The target is a response regulator from Thermomonosporaceae, or possibly one domain of it. The site combines an exposed helix face with neighbouring loops, and the binder is a nanobody that reaches it mainly through CDR3.

Target sequence: MIVDDNDRFVHALSELLVRDGFDVVGTACDRTQGLWLAAEMCPDVALIDLCLGRESGVELIADFVRLGLAPQMFMILVSSWAEDDLRELYGLSDADGYLSKMGLSGGAVRDMLCALGA

Starting nanobody: QVQLQESGGGLVQAGGSLRLSCAASEHTDSIKLLGWFRQAPGKEREFVAAINRNDDTTYYADSVKGRFTISRDNAKRTQYLQMSSLKPEDTAVYYCAAAEEAFLYGTADWYDYWGQGTQVTVSS

This is the structural model for those sequences.
């Protein structure tokens, strides 16, 4: 699933991932929709934007852990920050991985999942 | 509506250098990403280089890293691709491109505006 409030980016990323053989089971634009979508669709992977309007993707990740929701789902934090800067800033979060929206691709997601054992 | 025009293409010997220029028809604050792509005959359009307009962070395809340099001049509304140590494999039509948001720099479909292309031919 994809959790991001930028509709254009969500559409482009969905097409990119589908072309690369991913099944995009759904998209959500905020924290509440992200919780609902994960409960309903049981995705294997979530790409979660750091900035969800006034909310944070880090808070959504913490909600998944606190609620025990989708315990086998890989949670990848994405942002406009460089991956090294993002990892440094949020390395203590419950996210499984970190990707920059600048260089995001189906290959980048697949490589991350392989490294995580998915 | 933004229009992009490439210049500076031509014939050059292997090991030589060439600088491509891309001029924008108007200044627009909405442009955040500037890029270069290329297409060789019988091949798909491929990413070459990009620059984030906000912080001047640059990105390069592995095949050109260390040989090509992207830059920009805001006052002239122009971006540049400095190409050095050119190889016959660099022979292609080069396109400049621009996007309103600085994401997915290697994905041609993300870019909103395109130039008409300029031919670069590297002879052995």
């Amino acid at each position: 699933m994809i959790v991001d409030d930028n509709d254009r980016f969500v559409h482009a990323l969905s097409e990119l991932l589908v072309r690369d053989g991913f099944d995009v089971v759904g998209t959500a634009c905020d924290r509440t929709q992200g919780l609902w979508l994960a409960a309903e669709m049981c995705p294997d992977v979530a790409l979660i934007d750091l900035c969800l309007g006034r909310e944070s993707g880090v808070e959504l990740i913490a909600d998944f852990v606190r609620l025990g929701l989708a315990p086998q789902m890989f949670m990848i934090l994405v942002s406009s920050w460089a991956e090294d800067d993002l990892r440094e800033l949020y390395g203590l979060s419950d996210a499984d991985g970190y990707l920059s929206k600048m260089g995001l691709s189906g290959g980048a997601v697949r490589d991350m999942l392989c490294a995580l054992g998915a | 509506q933004v229009q992009l025009q490439e210049s500076g293409g031509g014939l050059v010997q292997a090991g030589g250098s060439l600088r491509l220029s891309c001029a924008a028809s108007e200044h627009t604050d909405s442009i955040k990403l500037l890029g270069w792509f290329r297409q060789a005959p019988g091949k798909e359009r491929e990413f070459v280089a990009a620059i984030n307009r906000n912080d001047d962070t640059t990105y390069y395809a592995d095949s050109v890293k260390g040989r090509f340099t992207i830059s920009r001049d805001n006052a002239k509304r122009t971006q540049y691709l400095q190409m050095s140590s050119l190889k016959p494999e660099d022979t292609a039509v080069y396109y400049c491109a621009a996007a309103e948001e600085a994401f997915l720099y290697g994905t041609a479909d993300w870019y909103d505006y395109w130039g008409q292309g300029t031919q670069v031919t590297v002879s052995s």

Numbering runs sequentially along each chain, without an antibody scheme. All structures and effects on binding described here are computed predictions, not laboratory measurements. Changes are always in the binder, and each mutant is built from and compared with the best design so far, initially the starting nanobody.

Q: Binder Asn52 grazes target Met102, while binder Leu104 rests against target Phe9 and Leu104 and forms backbone hydrogen bonds with Lys101 and Met102. What happens with aspartate in place of Asn52 and tyrosine in place of Leu104?

A: The modelled interface deteriorates sharply, leaving no reliable placement for the nanobody. Tyrosine may be too bulky for leucine's niche, though the added charge could also contribute.

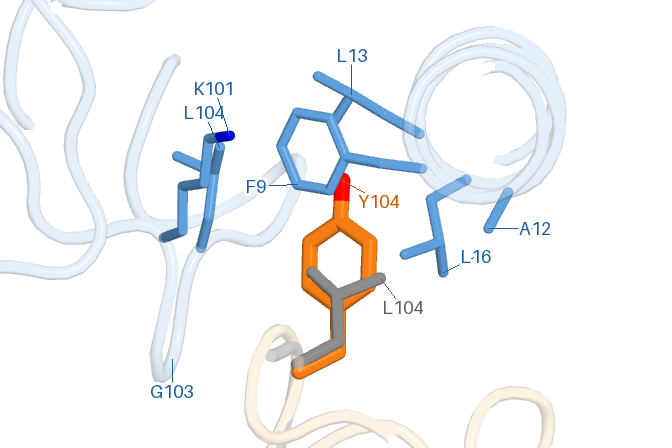
Tyrosine (orange, new) in place of Leu104 (gray, old), with target residues including Phe9, Leu13 and Leu16 in blue. The close-ups each come from a single predicted structure, whose polar contacts are dashed; the text goes by what most predictions agree on, which may be fewer bonds.

Q: Binder Tyr59 touches target Met102, and binder Phe103 lies against target Phe9, Ser80 and Lys101. How does a mutant fare with arginine in place of Tyr59, methionine in place of Phe103 and tyrosine in place of Leu104, another partner of Phe9?

A: Here the modelled interface deteriorates greatly, and the docking becomes uncertain. Removing two contacting rings while enlarging the leucine probably spoils the fit.

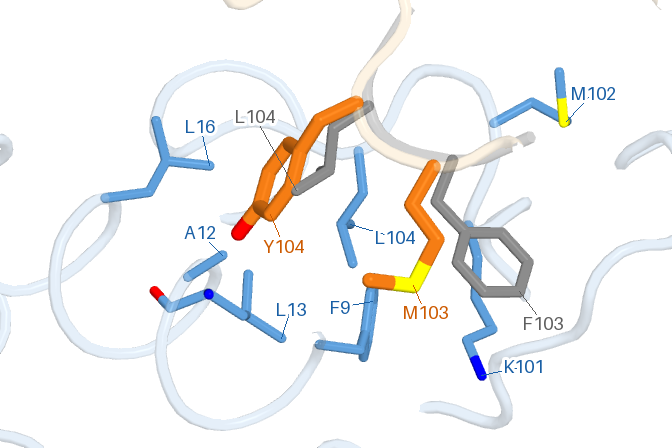
Tyrosine in place of Leu104 and methionine in place of Phe103, overlaid on the earlier pose beside target Phe9 and Lys101.

Q: Binder Tyr105 contacts target Met102 and Gly103. What follows from phenylalanine in place of Tyr105, leucine in place of Tyr59, also beside Met102, and glycine in place of Phe103, beside target Phe9?

A: A large deterioration of the modelled interface follows, with no dependable pose. Glycine is a plausible cause, since it removes a whole ring and loosens the backbone.

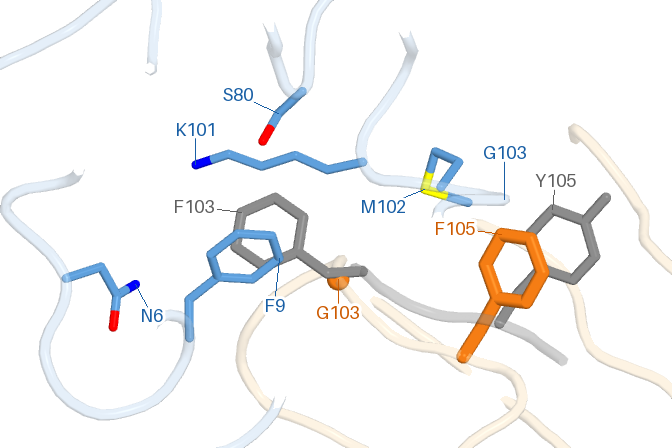
Glycine in place of Phe103 and phenylalanine in place of Tyr105, near target Phe9, Ser80 and Met102.

Q: Binder Trp110 covers target Arg8, Phe9 and Ala12. What about leucine in place of Trp110, isoleucine in place of Leu104, by Phe9, and serine in place of Tyr105, by target Met102?

A: The modelled interface deteriorates severely, and its contacts cannot be trusted. Shrinking two aromatic residues may remove too much surface, and isoleucine's own effect is hidden.

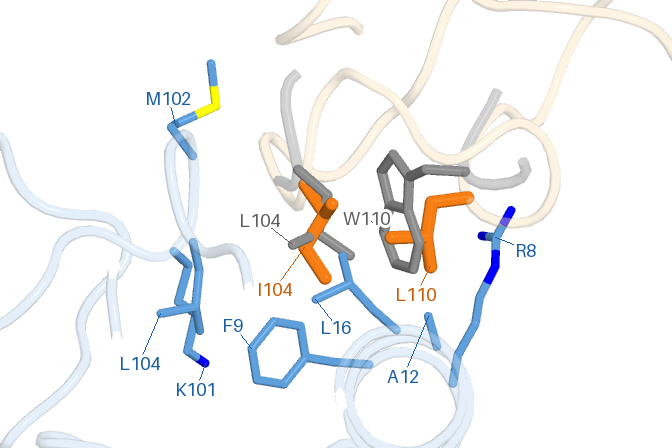
Isoleucine in place of Leu104 and leucine in place of Trp110, near target Arg8, Phe9 and Ala12.

Q: Binder Asp112 forms a salt bridge with target Arg8. What comes of glutamine in place of Asp112, with tyrosine in place of Phe103 against target Phe9, Ser80 and Lys101?

A: The modelled interface improves, and both changes are carried forward. Tyr103 keeps the same neighbours, while Gln112 rests against Arg8 without a salt bridge. These contacts do not explain the gain.

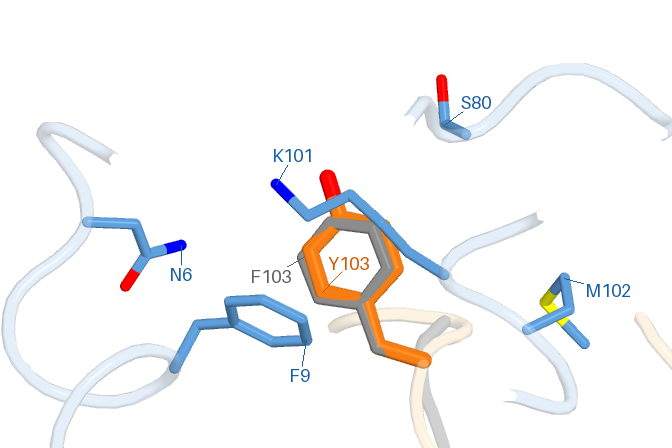
Tyrosine in place of Phe103, among target Phe9, Ser80 and Lys101.

Q: Binder Leu104 now also reaches target Leu16, Gln112 meets target Arg8, and binder Leu33 has no lasting contact. What do proline in place of Leu33, phenylalanine in place of Leu104 and valine in place of Gln112 do?

A: They make the modelled interface deteriorate steeply, with no credible docking. The ring may crowd the helix face, or proline may distort CDR1.

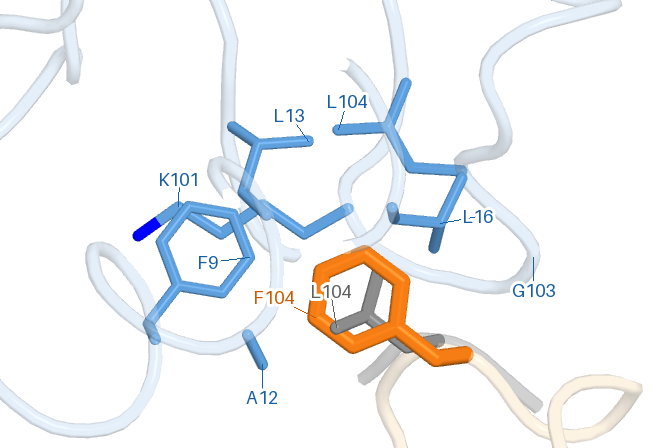
Phenylalanine in place of Leu104, near target Phe9, Leu13 and Leu16.

Q: Binder Asp109 sits near the similarly charged target Glu15. What is the effect of arginine in place of Asp109, with threonine in place of Leu104 beside target Phe9 and Leu16?

A: The modelled interface deteriorates heavily, and the pose is unresolved. Arginine should relieve the repulsion, but a small, polar threonine among hydrophobic neighbours may cost more than that saves.

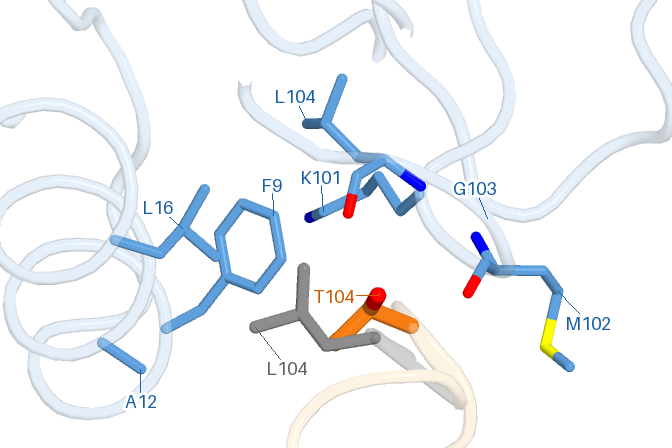
Threonine in place of Leu104, overlaid on the earlier pose near target Phe9 and Leu16.

Q: Binder Tyr103 and Leu104 both lean on target Phe9. How does the design respond to tryptophan in place of Tyr103 and methionine in place of Leu104?

A: Its modelled interface deteriorates. Trp103 adds target Asn6, Met104 gains target Ala12 and Leu13 but leaves target Leu104, and binder Thr107 settles against Leu16. However, binder Glu101 loses its hydrogen bond to Asn6. The larger or more flexible side chains may touch more while fitting less well.

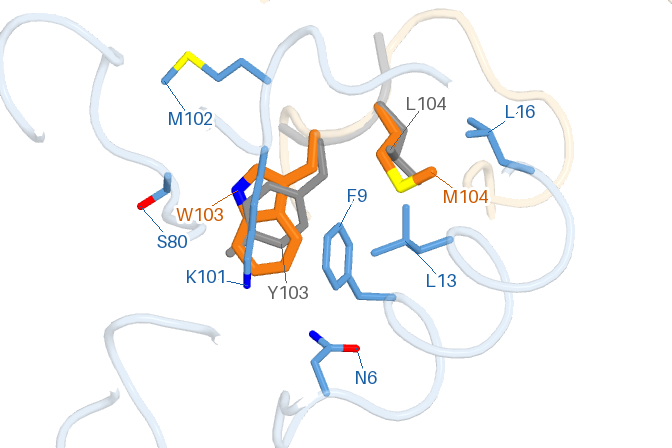
Methionine in place of Leu104 and tryptophan in place of Tyr103, near target Asn6, Phe9 and Leu13.

Q: The rings of binder Tyr103 and Trp110 share target Phe9. What happens with lysine in place of Tyr103 and glutamine in place of Trp110?

A: The modelled interface deteriorates drastically, and no convincing arrangement emerges. Flexible polar chains are probably poor substitutes for flat rings around a phenylalanine.

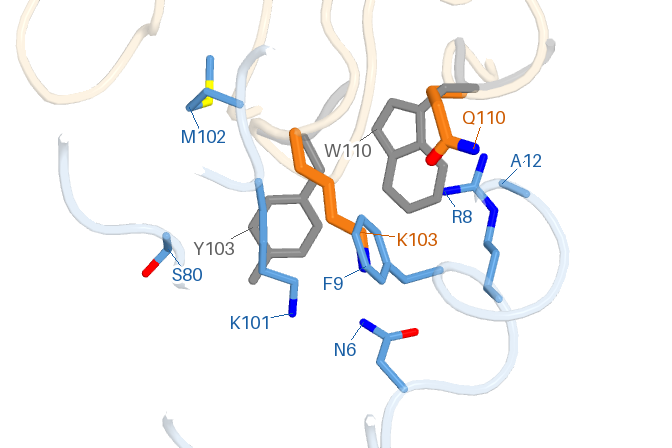
Lysine in place of Tyr103 and glutamine in place of Trp110, overlaid on the earlier pose near target Arg8 and Phe9.

Q: What about aspartate in place of Tyr103 and tyrosine in place of Leu104, both at target Phe9, plus asparagine in place of Gln112, at target Arg8?

A: This mutant's modelled interface deteriorates greatly, with the binder's position in doubt. Burying aspartate is probably costly, and a ring one position along need not replace the one removed.

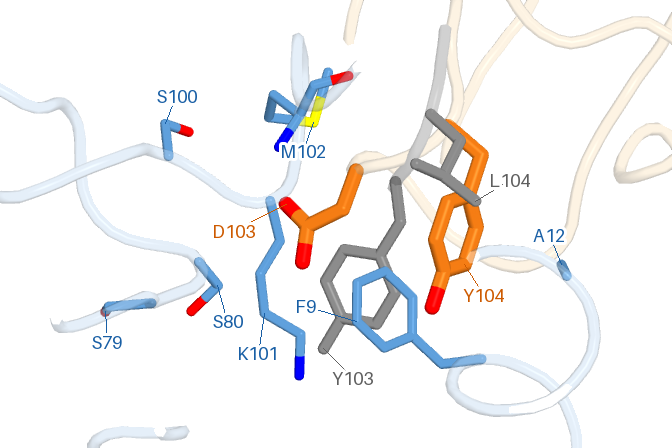
Tyrosine in place of Leu104 and aspartate in place of Tyr103, overlaid on the earlier pose near target Phe9 and Ser80.

Q: Binder Tyr59 now only brushes target Met102. What results from phenylalanine in place of Tyr59 and alanine in place of Leu104, which meets target Phe9, Leu16 and Leu104?

A: The modelled interface deteriorates sharply and lacks a reliable pose. Position 59 loses only a hydroxyl, so a cavity left by alanine seems the likelier cause.

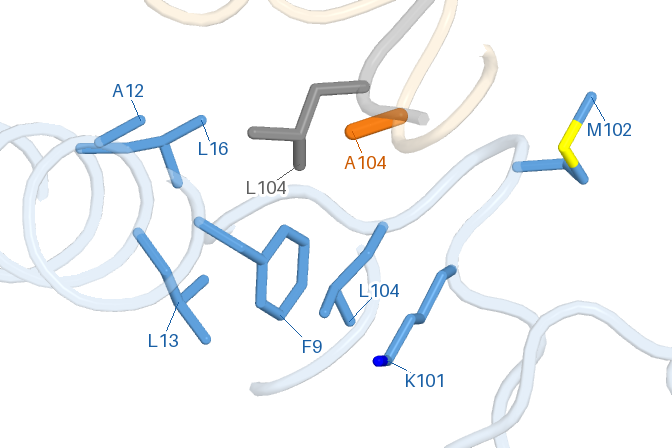
Alanine in place of Leu104, near target Phe9, Leu13 and Leu16.

Q: Binder Gly106 has no stable partner, while binder Thr107 skims target Leu16. How do glutamate in place of Gly106, valine in place of Thr107 and isoleucine in place of Leu104, at target Phe9 and Leu16, fare together?

A: The modelled interface improves, and all three join the best design so far. Ile104 contacts target Phe9, Ala12, Leu13 and Leu16, and Val107 meets Ala12, Glu15 and Leu16. Glu106 touches target Leu16 and Ser105, hydrogen-bonds to the backbone of target Gly106, and uses its own backbone to bond with Arg19.

The backbone pairing also shifts: binder positions 104 and 105 release their bonds to the target loop, and binder Ala102 pairs with target Gly103. Fuller hydrophobic cover of the helix and new polar anchors probably help, but no change can be credited alone.

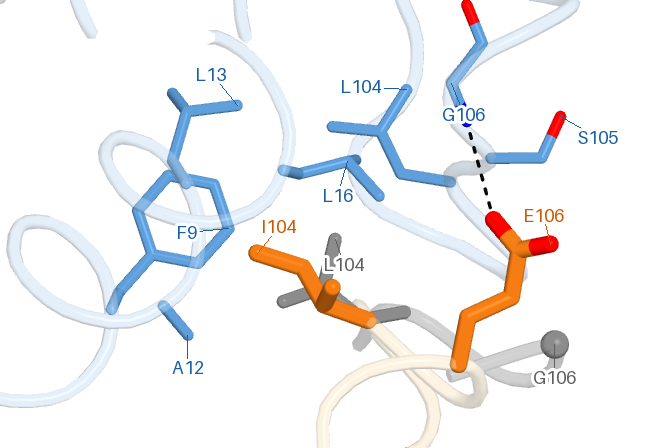
Isoleucine in place of Leu104 and glutamate in place of Gly106, near target Phe9, Leu16 and Ser105.

Q: Binder Tyr105 now lies along target Gly103 and Ser105. What follows from threonine in place of Tyr105, leucine in place of Ile104, on the helix, and aspartate in place of Gln112, at target Arg8?

A: The modelled interface deteriorates greatly, although the salt bridge returns. Thr105 makes only glancing contact, leucine misses target Leu16, and binder Glu106 loses its bond to target Gly106. Losing the ring may unsettle this stretch of CDR3.

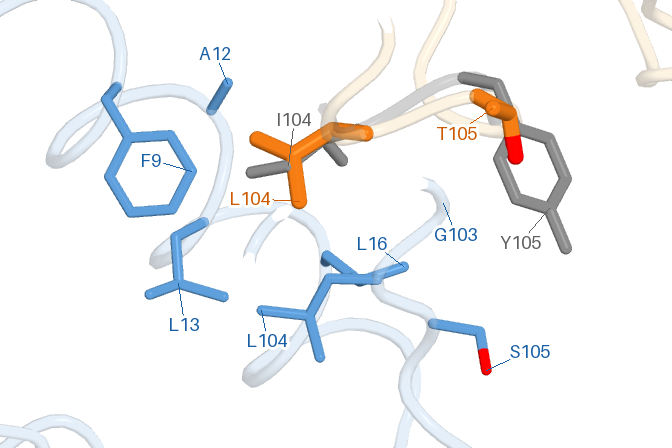
Leucine in place of Ile104 and threonine in place of Tyr105, near target Leu16, Gly103 and Ser105.

Q: Binder Ala102 bonds to target Gly103, and binder Glu106 and Val107 both touch target Leu16. What do proline in place of Ala102, glycine in place of Glu106 and threonine in place of Val107 bring?

A: They bring a large deterioration of the modelled interface. Proline keeps the backbone bond and adds target Met102, but glycine has no steady partner and threonine loses Leu16. Uncovering Leu16 and losing glutamate's bonds probably both matter.

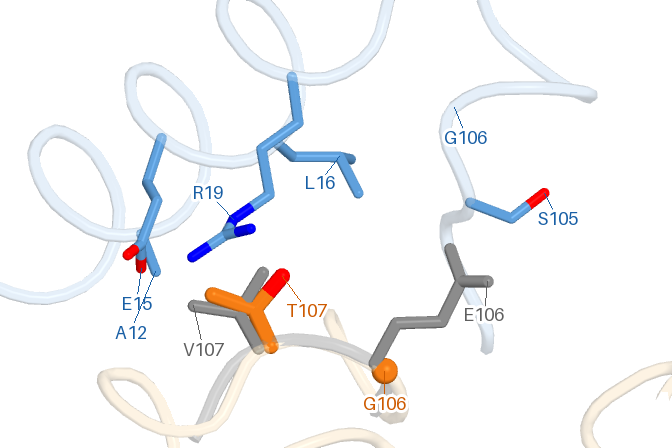
Threonine in place of Val107 and glycine in place of Glu106, near target Glu15, Leu16 and Arg19.

Q: Binder Asn54 makes no persistent contact. What happens with isoleucine in place of Asn54, plus leucine in place of Ile104 and glycine in place of Glu106, both at target Leu16?

A: The modelled interface deteriorates. Ile54 stays uninvolved, positions 104 and 106 lose Leu16, glutamate's hydrogen bonds vanish, and binder Val107 leaves target Glu15. This suggests that Ile104, Glu106 or both help seat the loop.

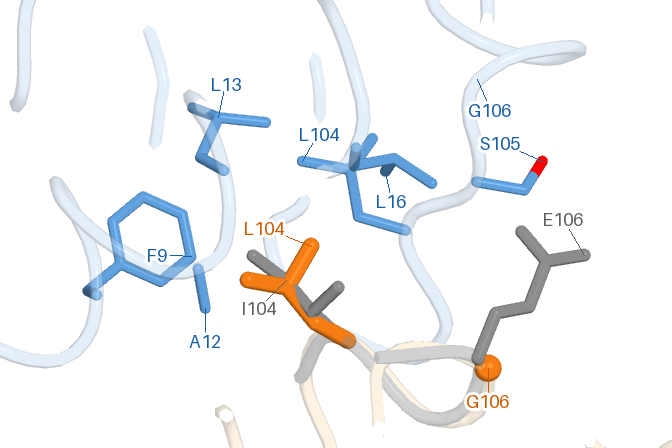
Leucine in place of Ile104 and glycine in place of Glu106, near target Phe9, Leu16 and Ser105.

Q: Binder Tyr103 now touches target Phe9, Ser80, Lys101 and Met102. What comes of leucine in place of Tyr103, valine in place of Ala102, by target Gly103, and threonine in place of Val107, on the helix?

A: The modelled interface deteriorates severely, with no trustworthy placement. Leucine may not fill the ring's flat space, though either accompanying change could contribute.

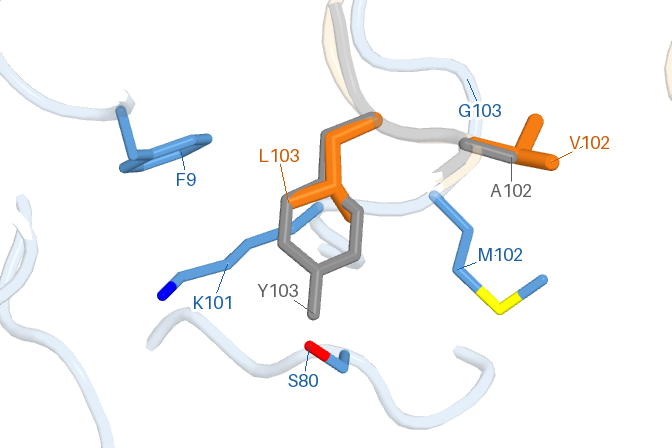
Leucine in place of Tyr103 and valine in place of Ala102, near target Phe9, Lys101 and Met102.

Q: Binder Asp109 hydrogen-bonds to target His11 near Glu15, while binder Glu100 has no regular partner. What about tyrosine in place of Asp109, aspartate in place of Glu100 and phenylalanine in place of Tyr105, along target Gly103 and Ser105?

A: With these the modelled interface improves, and all are kept. Asp100 forms a salt bridge with target Arg8, Tyr109 covers Arg8, His11 and Ala12, and Phe105 retains its neighbours. The gain plausibly reflects added contact and less repulsion from Glu15.

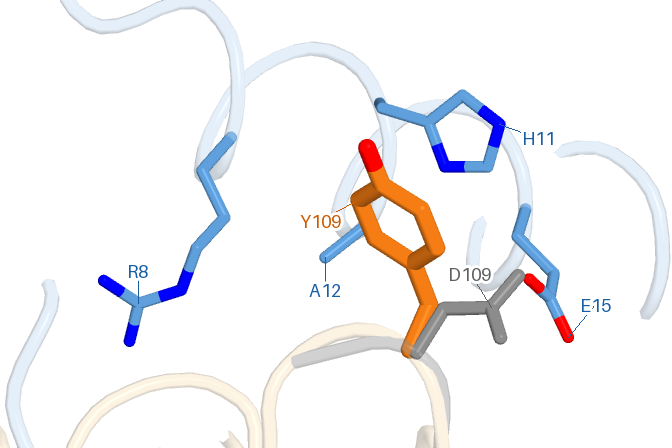
Tyrosine in place of Asp109, near target Arg8, His11, Ala12 and Glu15.

Q: Binder Tyr109 and Trp110 both meet target Arg8 and Ala12. How does a mutant fare with leucine in place of Tyr109, aspartate in place of Trp110 and aspartate in place of Glu106, which bonds to target Gly106?

A: The modelled interface deteriorates steeply, and the docking is uncertain. Removing both rings probably uncovers the helix, and the shorter acid at 106 may not reach its partner.

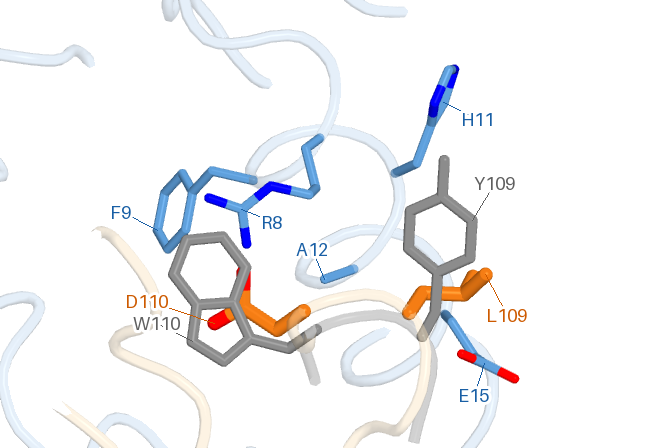
Aspartate in place of Trp110 and leucine in place of Tyr109, near target Arg8, Phe9 and His11.

The best design overall is the mutant that introduces Asp100, Phe105 and Tyr109, retaining Tyr103, Ile104, Glu106, Val107 and Gln112. Its modelled interface improves greatly over the start and is predicted with confidence.

Final nanobody: QVQLQESGGGLVQAGGSLRLSCAASEHTDSIKLLGWFRQAPGKEREFVAAINRNDDTTYYADSVKGRFTISRDNAKRTQYLQMSSLKPEDTAVYYCAAADEAYIFEVAYWYQYWGQGTQVTVSS

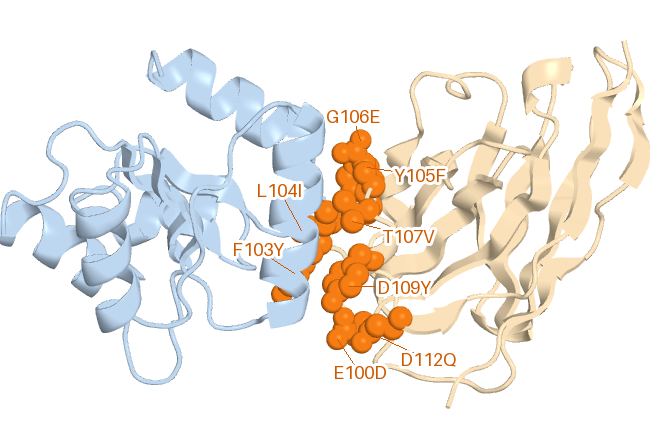
The final complex, with the target pale blue, the binder pale orange and side chains that differ from the start as orange spheres.

The predictions favor a CDR3 that surrounds target Phe9 with an aromatic ring at binder position 103, a medium-sized branched hydrophobic residue at 104 and tryptophan at 110. Binder Ile104 and Val107 extend this cover to target Leu16, and Tyr109 extends it to target His11. Along the target loop, they favor backbone pairing through binder Ala102 and Tyr103, with a ring at binder position 105 whose hydroxyl seems dispensable. Polar anchors complete the site: binder Glu106 reaches the backbone of target Gly106, while binder Asp100 and Gln112 engage target Arg8.

The predictions disfavor mutants with aromatic, tiny or polar side chains at binder position 104, without a ring at 103, 105 or 110, or with glycine restored at 106. Because every mutant combines changes, these preferences are inferences from recurring patterns.